The most distinctive residue of this site is an arginine on one of the target's helices, the second of two arginines that sit side by side. It offers a binder positive charge, with a tyrosine close by for packing. Acidic residues lie nearby on the target too, so a binder has to place its charges with care. Elsewhere the site offers greasy patches, including the methionine and isoleucine that begin the target's chain.

The target is a thioesterase from Pseudomonadota, and the sequence below may be one domain of it. The binder is a small helical protein of 92 residues. No binding was measured: the structures and the effects described here were all computed by a structure prediction model.

Target sequence: MINKPMVLHRTCVKPDWIDYNGHMNVAYYVMIGDQATDSFFKYLGMGAAYIKKENRSNFALDMRVIFLRELLEGDPVVVNTQLLDYDTKRLHFLHYIDHESKNFTACLNESVGIHVNIDERETSKFSDEILRRIESLAEVHSKIPRPKQIMRQMGLR

Starting binder sequence: SLYAKISKAQKEFNDAVEEIDKDGNLKVTEKQFVKIAKKILVKYGLVSEDVSDNEFKDVFKEAKKAYGFEKKEKVLGAAVLQYKIEEIKESR

Structure prediction before any mutation:
């Protein structure tokens, strides 16, 4: 049985994220996804230090958010991240925003990012070192089934 | 809490792998996994000080089998650690 994607981010549902109806505002599912994306890029060697040193960053091109089940104040959240596809400049990835103790997926956050040279305002190829890390993830993550809720593919092709 | 300890252990493991990663691909051998993962998981109280190396060797082999990498020496370290973390969560 193929195992779970990789965990790079954990948090808990904060009181400020809950509206007066007791429901988590959808904006915070997006925020959790963004925080997981930051951790994902850092893991690949493209975190804050990389941005400052190399003048390169990853910009969001597309995002699809699928809401499956509510989270409540204080719920423990774990984000599992799966690399779905890549090329020389782009990453296609999926965050599973899960309730950790009850073990269900609350939200799927599917994203496409593109690597850019900030000062030149142009797309930029990943370095060979970054590509080696991406390839290592792809080798594992290509073995992990995608959830059925991804009915319409978002992707590079 | 359990999840706080796990989170710290996972972060420390990923940092340790990056530090020793001569190939720049975030992969570890079985020996590297056993050494790094055991030290860190014991440090955070997630496994017993008496845990055997074989428990980590078995996890490494299980992960490789699941990914179809039985003949490969190295595997993505974070993916193997996740197998052990899920085992710990299930035992609690």
């Amino acid at each position: 049985m193929i195992n779970k994607p990789m965990v790079l981010h954990r948090t808990c549902v904060k009181p400020d994220w809950i509206d007066y109806n007791g429901h988590m505002n959808v904006a915070y599912y997006v925020m959790i996804g963004d925080q997981a994306t930051d951790s994902f890029f850092k893991y690949l060697g493209m975190g804050a230090a990389y941005i400052k040193k190399e003048n390169r960053s990853n910009f969001a091109l597309d995002m699809r958010v699928i809401f499956l089940r509510e989270l409540l104040e204080g719920d423990p959240v774990v984000v599992n991240t799966q690399l779905l596809d890549y090329d020389t400049k782009r990453l296609h990835f999926l965050h599973y925003i899960d309730h950790e103790s009850k073990n269900f997926t609350a939200c799927l956050n599917e994203s496409v990012g593109i690597h850019v040279n900030i000062d030149e305002r142009e797309t930029s190829k990943f370095s060979d070192e970054i590509l080696r890390r991406i390839e290592s993830l792809a080798e594992v993550h290509s073995k992990i089934p995608r959830p059925k809720q991804i009915m319409r593919q978002m992707g590079l092709r | 809490s359990l999840y706080a300890k796990i989170s710290k252990a996972q972060k420390e493991f990923n940092d340790a792998v990056e530090e020793i990663d001569k190939d720049g691909n975030l992969k570890v051998t079985e020996k590297q996994f056993v050494k790094i993962a055991k030290k860190i998981l014991v440090k955070y109280g997630l496994v017993s000080e008496d845990v055997s190396d074989n428990e980590f060797k078995d996890v490494f082999k299980e992960a490789k089998k699941a990914y179809g990498f039985e003949k490969k020496e190295k595997v993505l370290g974070a993916a193997v650690l996740q197998y052990k973390i899920e085992e710990i969560k299930e035992s609690r």

Each candidate below was made from the best design so far and compared with it.

## Candidate 1: N25D

N25 sat in the loop after the binder's first helix. Its side chain lay against the target's R132, and its backbone hydrogen-bonded to the target's S136. The edit swapped a neutral amide for a carboxylate of nearly the same size.

Our calculations indicated that N25D favored complex formation with the target, so it was carried forward. D25 kept the backbone hydrogen bond to S136 but no longer packed against R132. Elsewhere, the binder's Y67 and Y83 now reached the target's M1. A negative charge near R132 and R133 may have helped, although no salt bridge appeared in the model.

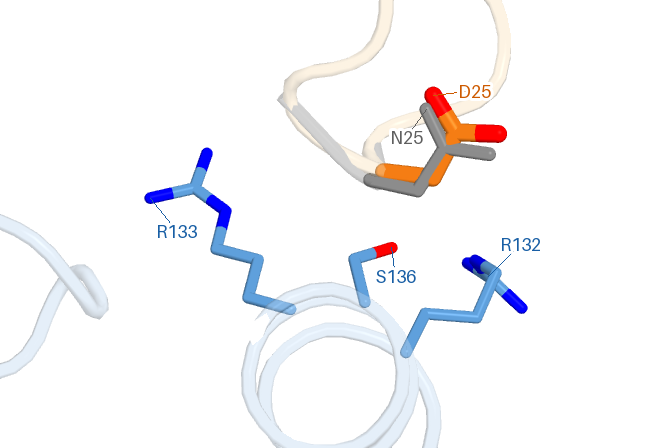
Close-up of N25D, with the old side chain in gray, the new one in orange and the target's R132, R133 and S136 in blue. In every panel, a dashed line is a polar contact in that particular model; the text follows the consensus of the predictions, so the two can differ.

## Candidate 2: Y3R and Y67Q

This candidate changed two tyrosines. Y3, on helix 1, packed against the target's P76, E100 and S101. Y67, on helix 3, lay against M1 and V140, and its backbone hydrogen-bonded to K143.

Edited by Y3R and Y67Q together, this binder was predicted to bind the target far less strongly, and the N25D design stayed the best so far. The modelled binder shifted on the target, and neither R3 nor Q67 kept a lasting contact. I6 came away from R10, A79 from V140, and Y83 lost its hydrogen bond to the backbone of I2. Both edits removed an aromatic ring that had been packed on the target, which probably mattered, but the pair can't show which loss cost more.

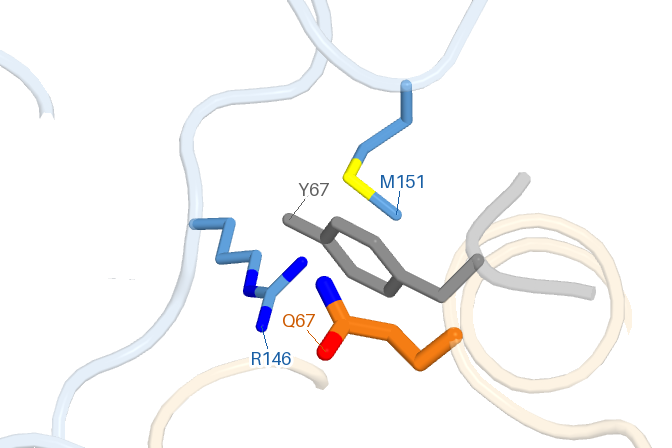
Close-up of Y67Q, with the old binder laid onto the new pose and the target's R146 and M151 drawn.

## Candidate 3: S7D and G24N

S7, on helix 1, made a hydrogen bond to the target's R10. G24, in the loop beside D25, had no side chain to offer and only grazed E129, R132 and R133. The edits put an acid at position 7 and an amide at position 24.

Honestly, the S7D, G24N double mutant looked like an improvement in predicted binding, and it became the best design so far. D7 packed against R10 and formed a salt bridge with it. N24 settled against E129 and R133 and hydrogen-bonded to R133. There was a price: E18 lost its salt bridge with R133, and A79 its contact with V140. Both new side chains gave a target arginine a suitable partner, a likely reason for the gain, though the two were never tested apart.

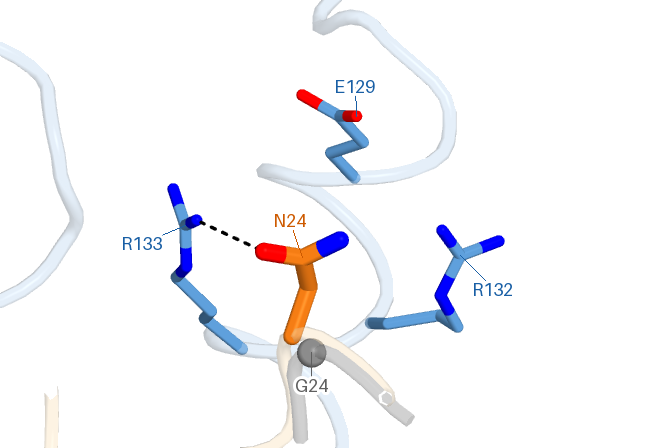
Close-up of G24N, with the target's E129, R132 and R133 drawn.

## Candidate 4: A78W

A78, on helix 4, faced the target but made only slight contact with M6 and Y43. The edit replaced one of the smallest side chains with the largest.

Once A78W was in the sequence, predicted affinity was much lower, and the edit was dropped. W78 did find partners, packing against the target's Y43 and L137, and L76 moved onto S136. Against that, K27 lost its packing on S136, and both A66 and Y67 came off M1. The likely reason is bulk: the indole made its own contacts at the expense of its neighbors'.

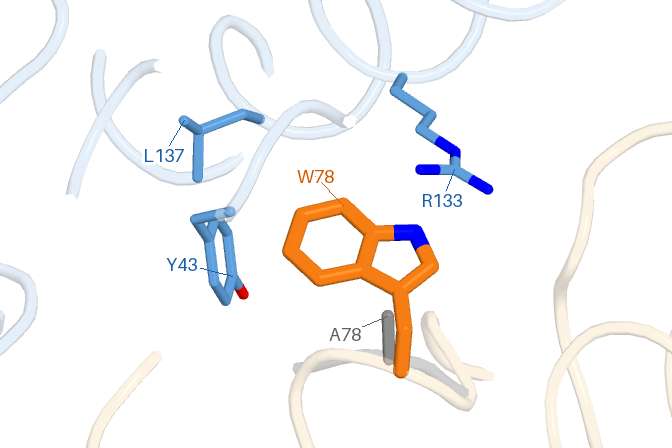
Close-up of A78W, with the old binder laid onto the new pose and the target's Y43, R133 and L137 drawn.

## Candidate 5: D23P and L26V

Both edits fell in the loop after helix 1. D23 held the target's R132 through a backbone hydrogen bond, and L26 packed its side chain against Y43 and R133.

In computed models of the complex, the D23P, L26V variant bound far less favorably than the best design so far, which was kept. The model could not settle on a placement for this binder, so there are no new contacts to read. Proline stiffens a backbone and valine is smaller than leucine, so either edit could have loosened the loop's grip. The pair leaves their shares open.

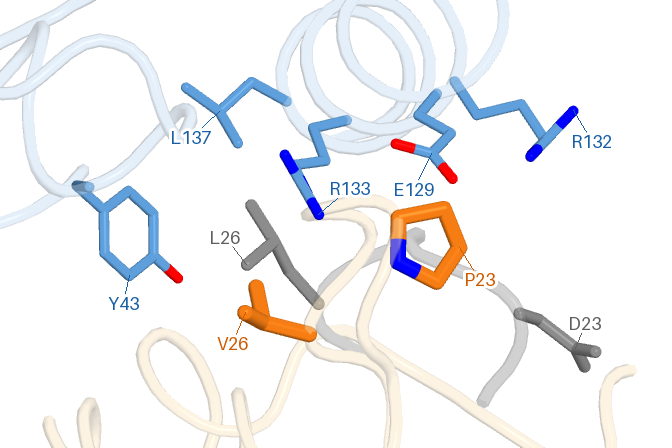
Close-up of L26V and D23P, with the variant laid onto the earlier design's pose and the target's Y43, E129, R132, R133 and L137 drawn.

## Candidate 6: L26D and L76Q

Here two leucines were made polar. L26 packed against the target's Y43 and R133, while L76, in the loop before helix 4, lay against L137 and V140.

Our calculations indicated that L26D and L76Q together strongly disfavored complex formation with the target, and the earlier design was retained. Again no trustworthy placement emerged. Aspartate might seem a fair match for R133, but it gives up the greasy surface leucine offered, and glutamine does much the same beside L137 and V140. That shared loss is a plausible cause, not one the pair can assign to either position.

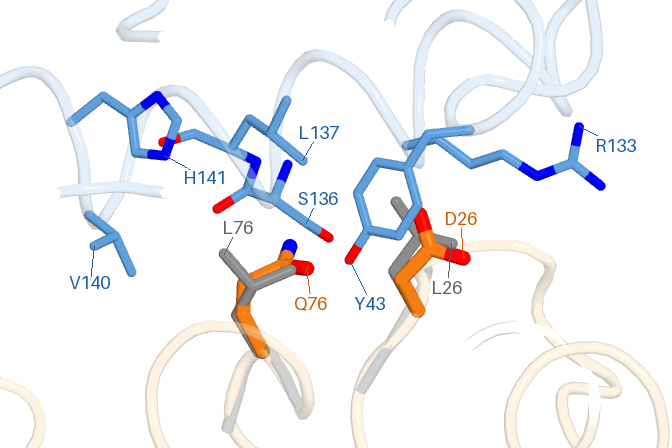
Close-up of L76Q and L26D, with the variant laid onto the earlier design's pose and the target's Y43, R133, S136, L137, V140 and H141 drawn.

## Candidate 7: Q82Y

Q82, on helix 4, packed against the target's I2. The edit put a bulky aromatic ring in place of a slimmer, flexible amide.

Edited by Q82Y, this binder was predicted to bind the target far less strongly, so glutamine stayed. Y82 left I2 and packed on K4 and V7 instead. Around it, D7 lost its salt bridge with R10, Y67 lost M1, and Y83 lost its hydrogen bond to the backbone of I2. The larger ring probably did not fit without disturbing these better-placed residues.

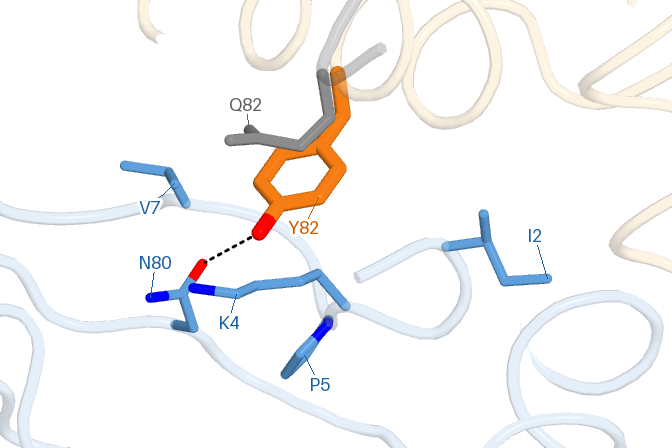
Close-up of Q82Y, with the target's I2, K4, P5, V7 and N80 drawn.

## Candidate 8: Y3T and Y83R

Y3 packed against the target's P76, E100 and S101 from helix 1. Y83, on helix 4, lay against M1 and I2, and its side chain hydrogen-bonded to the backbone of I2.

Honestly, the Y3T, Y83R mutant looked like a large step backward in predicted binding, and both tyrosines were kept. The binder moved in the model, leaving T3 and R83 without lasting contacts. I6 lost R10, and A66 and Y67 lost M1. As in candidate 2, two aromatic rings disappeared at once, which may explain the damage without saying which one counted more.

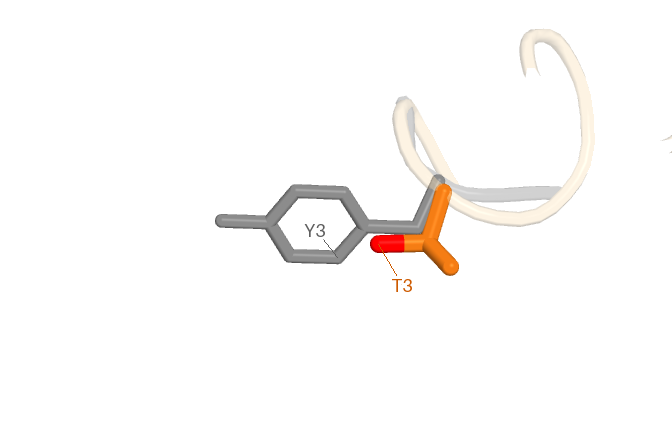
Close-up of Y3T, with the old binder laid onto the new pose and no target residue close enough to be drawn.

## Candidate 9: A66S

A66, on helix 3, packed its small methyl group against the target's M1. Serine is nearly the same size but carries a hydroxyl.

Once A66S was in the sequence, predicted affinity was lower, though the drop was not among the large ones, and alanine stayed. S66 made a hydrogen bond to the target's N3, and Y67 followed, trading M1 for N3. A78 gained packing on M6 and Y43, while E86 lost I2. The new polar contact probably did not repay the greasy contacts given up at M1.

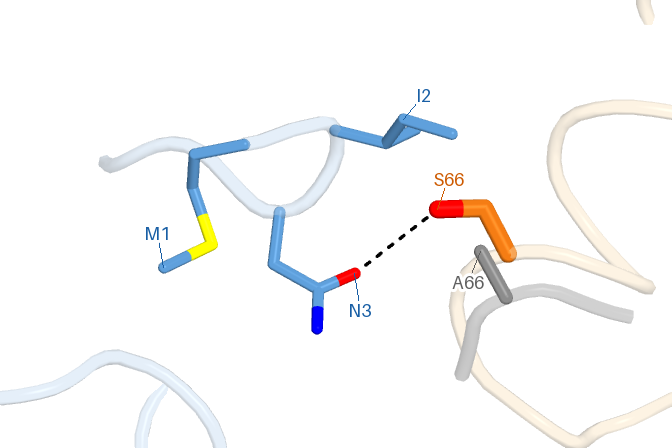
Close-up of A66S, with the target's M1, I2 and N3 drawn.

## Candidate 10: Y67R

This edit changed Y67 alone. The tyrosine packed against the target's M1 and V140, and its backbone hydrogen-bonded to K143.

In computed models of the complex, the Y67R variant bound far less favorably than the best design so far, which remained in place. No reliable pose came out, so arginine's contacts are unknown. It is long enough to reach but lacks the aromatic ring, as did the glutamine of candidate 2, and this is the likeliest common cause. With no second edit present, the loss here can be put down to position 67.

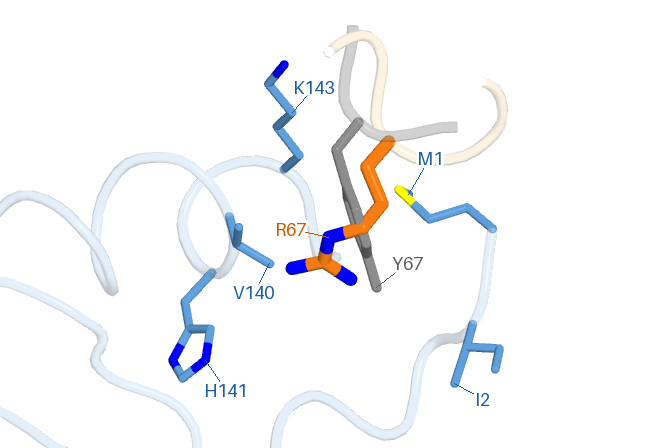
Close-up of Y67R, with the variant laid onto the earlier design's pose and the target's M1, I2, V140, H141 and K143 drawn.

## Candidate 11: L76W and A79W

L76 packed against the target's L137 and V140. A79, on helix 4, came only lightly near P5 and V140. Both became tryptophan.

Our calculations indicated that L76W with A79W strongly disfavored complex formation with the target, and neither was adopted. The model was unsure where this binder belonged. Tryptophan is greasy enough for the patch, so size is the more likely problem, though the blame can't be divided between the two.

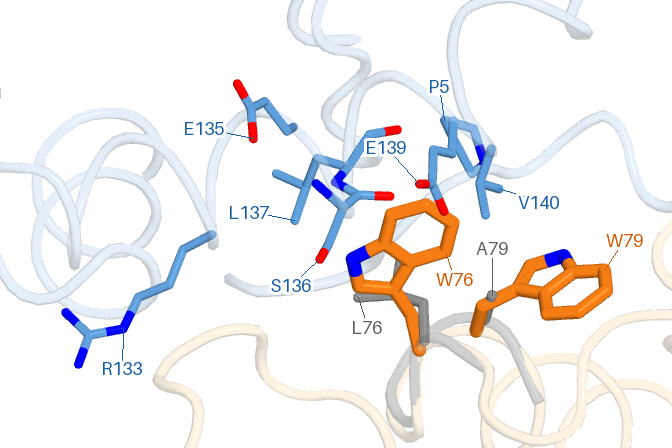
Close-up of L76W and A79W, with the variant laid onto the earlier design's pose and the target's P5, R133, E135, S136, L137, E139 and V140 drawn.

## Candidate 12: N24D and Y83F

N24 packed against the target's E129 and R133 and hydrogen-bonded to R133. Y83 packed against M1 and I2, with its side chain hydrogen-bonded to the backbone of I2. Both edits were small in size.

Edited by N24D and Y83F, this binder was predicted to bind the target far less strongly, and the earlier pair of residues was kept. No dependable pose was available to show why. Phenylalanine has no hydroxyl, so it could not have made Y83's hydrogen bond. Aspartate's part in the loss remains unknown.

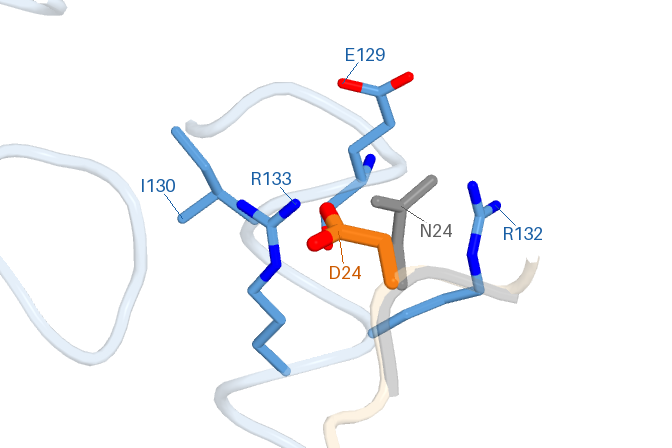
Close-up of N24D, with the variant laid onto the earlier design's pose and the target's E129, I130, R132 and R133 drawn.

## Candidate 13: K27H and A66E

K27, in the loop after helix 1, packed against the target's S136 and formed a salt bridge with E139. A66 packed against M1.

Honestly, the K27H, A66E mutant looked like a large step backward in predicted binding, and it was set aside. Its placement was too uncertain to interpret. Histidine is shorter than lysine and often uncharged, so the link to E139 may have weakened, while glutamate brought charge to a greasy spot. Either could have contributed.

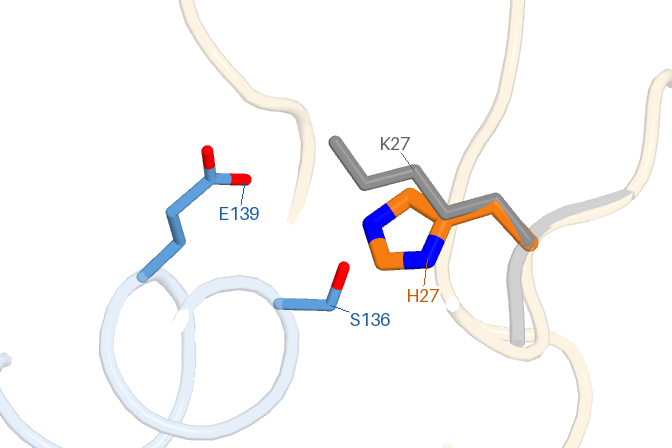
Close-up of K27H, with the variant laid onto the earlier design's pose and the target's S136 and E139 drawn.

## Candidate 14: K89A

K89, near the end of helix 4, packed against the target's E100 and formed a salt bridge with it. It also sat close to R10, which carries the same charge. The edit cut the side chain back to a methyl group.

Once K89A was in the sequence, predicted affinity was much lower, so lysine was retained. The model offered no clear pose. Alanine cannot form the salt bridge with E100, and that loss apparently outweighed any relief from removing a positive charge near R10.

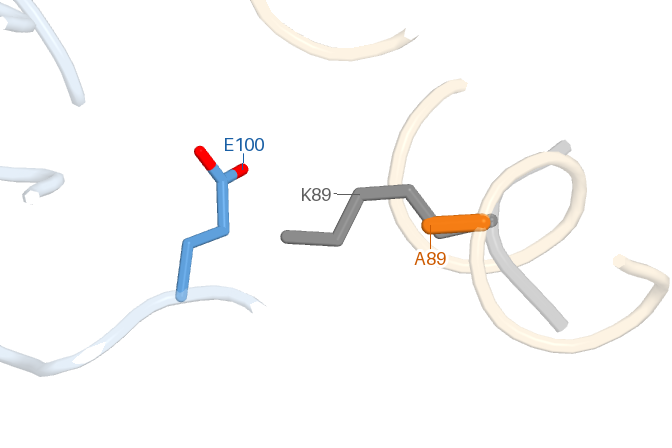
Close-up of K89A, with the variant laid onto the earlier design's pose and the target's E100 drawn.

## Candidate 15: A66L and Q82V

A66 packed against the target's M1, and Q82 against I2. Both edits brought in greasy, branched side chains.

In computed models of the complex, the A66L, Q82V variant bound far less favorably than the best design so far, which stayed unchanged. With no firm placement, the contacts can't explain the result. Leucine may have been too large for the space alanine filled, but valine's effect was not separated from it.

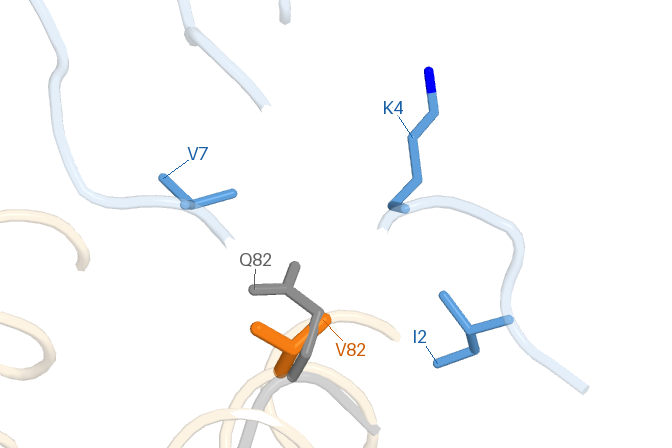
Close-up of Q82V, with the variant laid onto the earlier design's pose and the target's I2, K4 and V7 drawn.

## Candidate 16: A66K and K71G

A66 packed against the target's M1. K71, in the loop before helix 4, had no lasting contact with the target.

Our calculations indicated that A66K with K71G disfavored complex formation with the target, though less severely than many other edits, and neither was kept. K66 hydrogen-bonded to the backbone of I2, while G71 still touched nothing. A78 gained Y43 and Q82 gained V7, but Y67 lost M1 and Y83 lost its own hydrogen bond to the backbone of I2. The long lysine probably disturbed the two tyrosines, though a part for K71G can't be excluded.

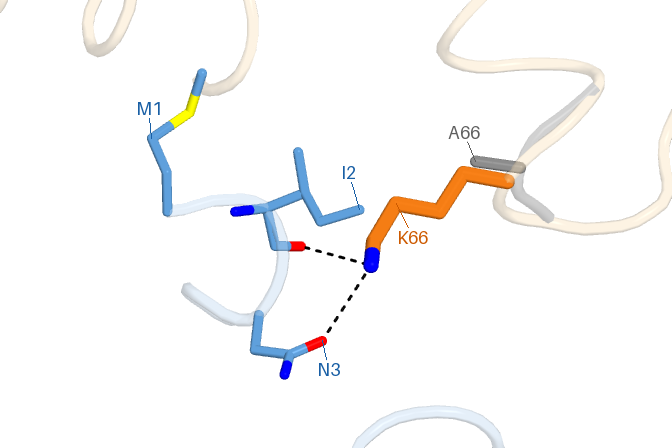
Close-up of A66K, with the target's M1, I2 and N3 drawn.

## Candidate 17: L26R

This edit changed L26 alone. The leucine packed against the target's Y43 and R133.

Edited by L26R, this binder was predicted to bind the target far less strongly, and leucine kept its place. No settled pose was found. Arginine brings a positive charge toward R133 and gives up leucine's compact greasy surface, a likely poor trade. Because the edit stood alone, the loss belongs to position 26.

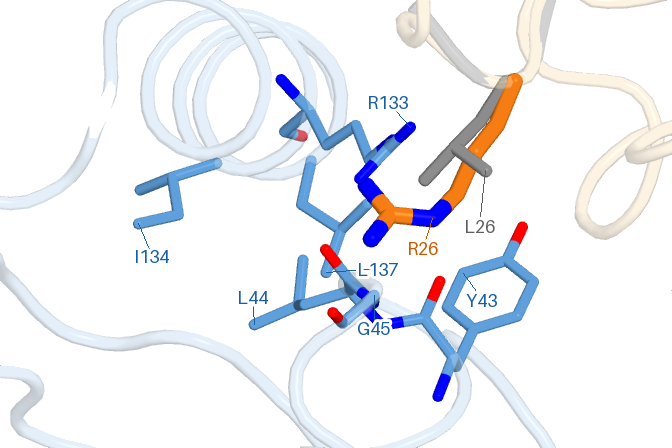
Close-up of L26R, with the variant laid onto the earlier design's pose and the target's Y43, L44, G45, R133, I134 and L137 drawn.

## The best design overall

The best design was the one reached at candidate 3, carrying N25D, S7D and G24N. It was predicted to bind far better than the starting binder, and its modelled interface was confident.

Final binder sequence: SLYAKIDKAQKEFNDAVEEIDKDNDLKVTEKQFVKIAKKILVKYGLVSEDVSDNEFKDVFKEAKKAYGFEKKEKVLGAAVLQYKIEEIKESR

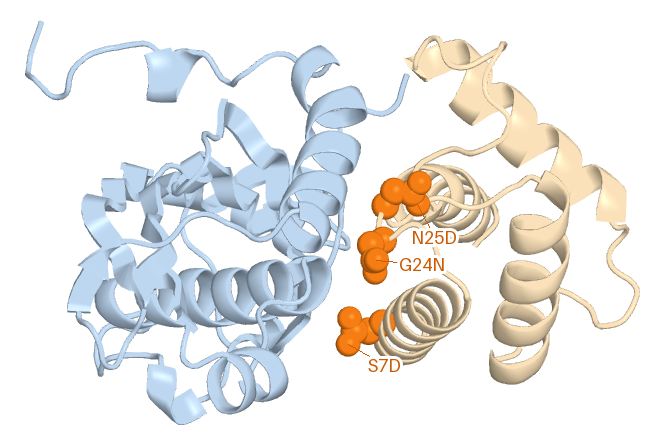
The whole final complex, with the target in pale blue, the binder in pale orange and the side chains that differ from the start shown as orange spheres.

## What this target wants from a binder

The predictions favor meeting the target's arginines with acidic or amide side chains. D25 helped on its own, near R132 and R133. D7 on R10 and N24 on R133 helped as a pair, so their separate worth is unknown. Where the target is acidic, the predictions favor lysine: removing K89, the partner of E100, was costly by itself. K27 appears to do a similar job at E139, but it was changed only alongside A66.

The greasy contacts seem just as important. L26, against Y43 and R133, did not tolerate arginine, and fared no better as valine or aspartate in paired edits. Y67 should stay aromatic for M1 and V140. Y3 and Y83 probably should too, and L76 probably should stay leucine, though these three were tested only in pairs.

Helix 3 and helix 4 leave little spare room. The predictions favor a small residue at 78 and glutamine at 82, where tryptophan and tyrosine, respectively, did large harm alone. Position 66 seems to want alanine: serine weakened the predicted binding by itself, and every other replacement failed in company. The habits to avoid are adding bulk where the fit is already close, putting polar groups on the greasy patch around M1, and counting a new contact as a gain before checking what its neighbors lost.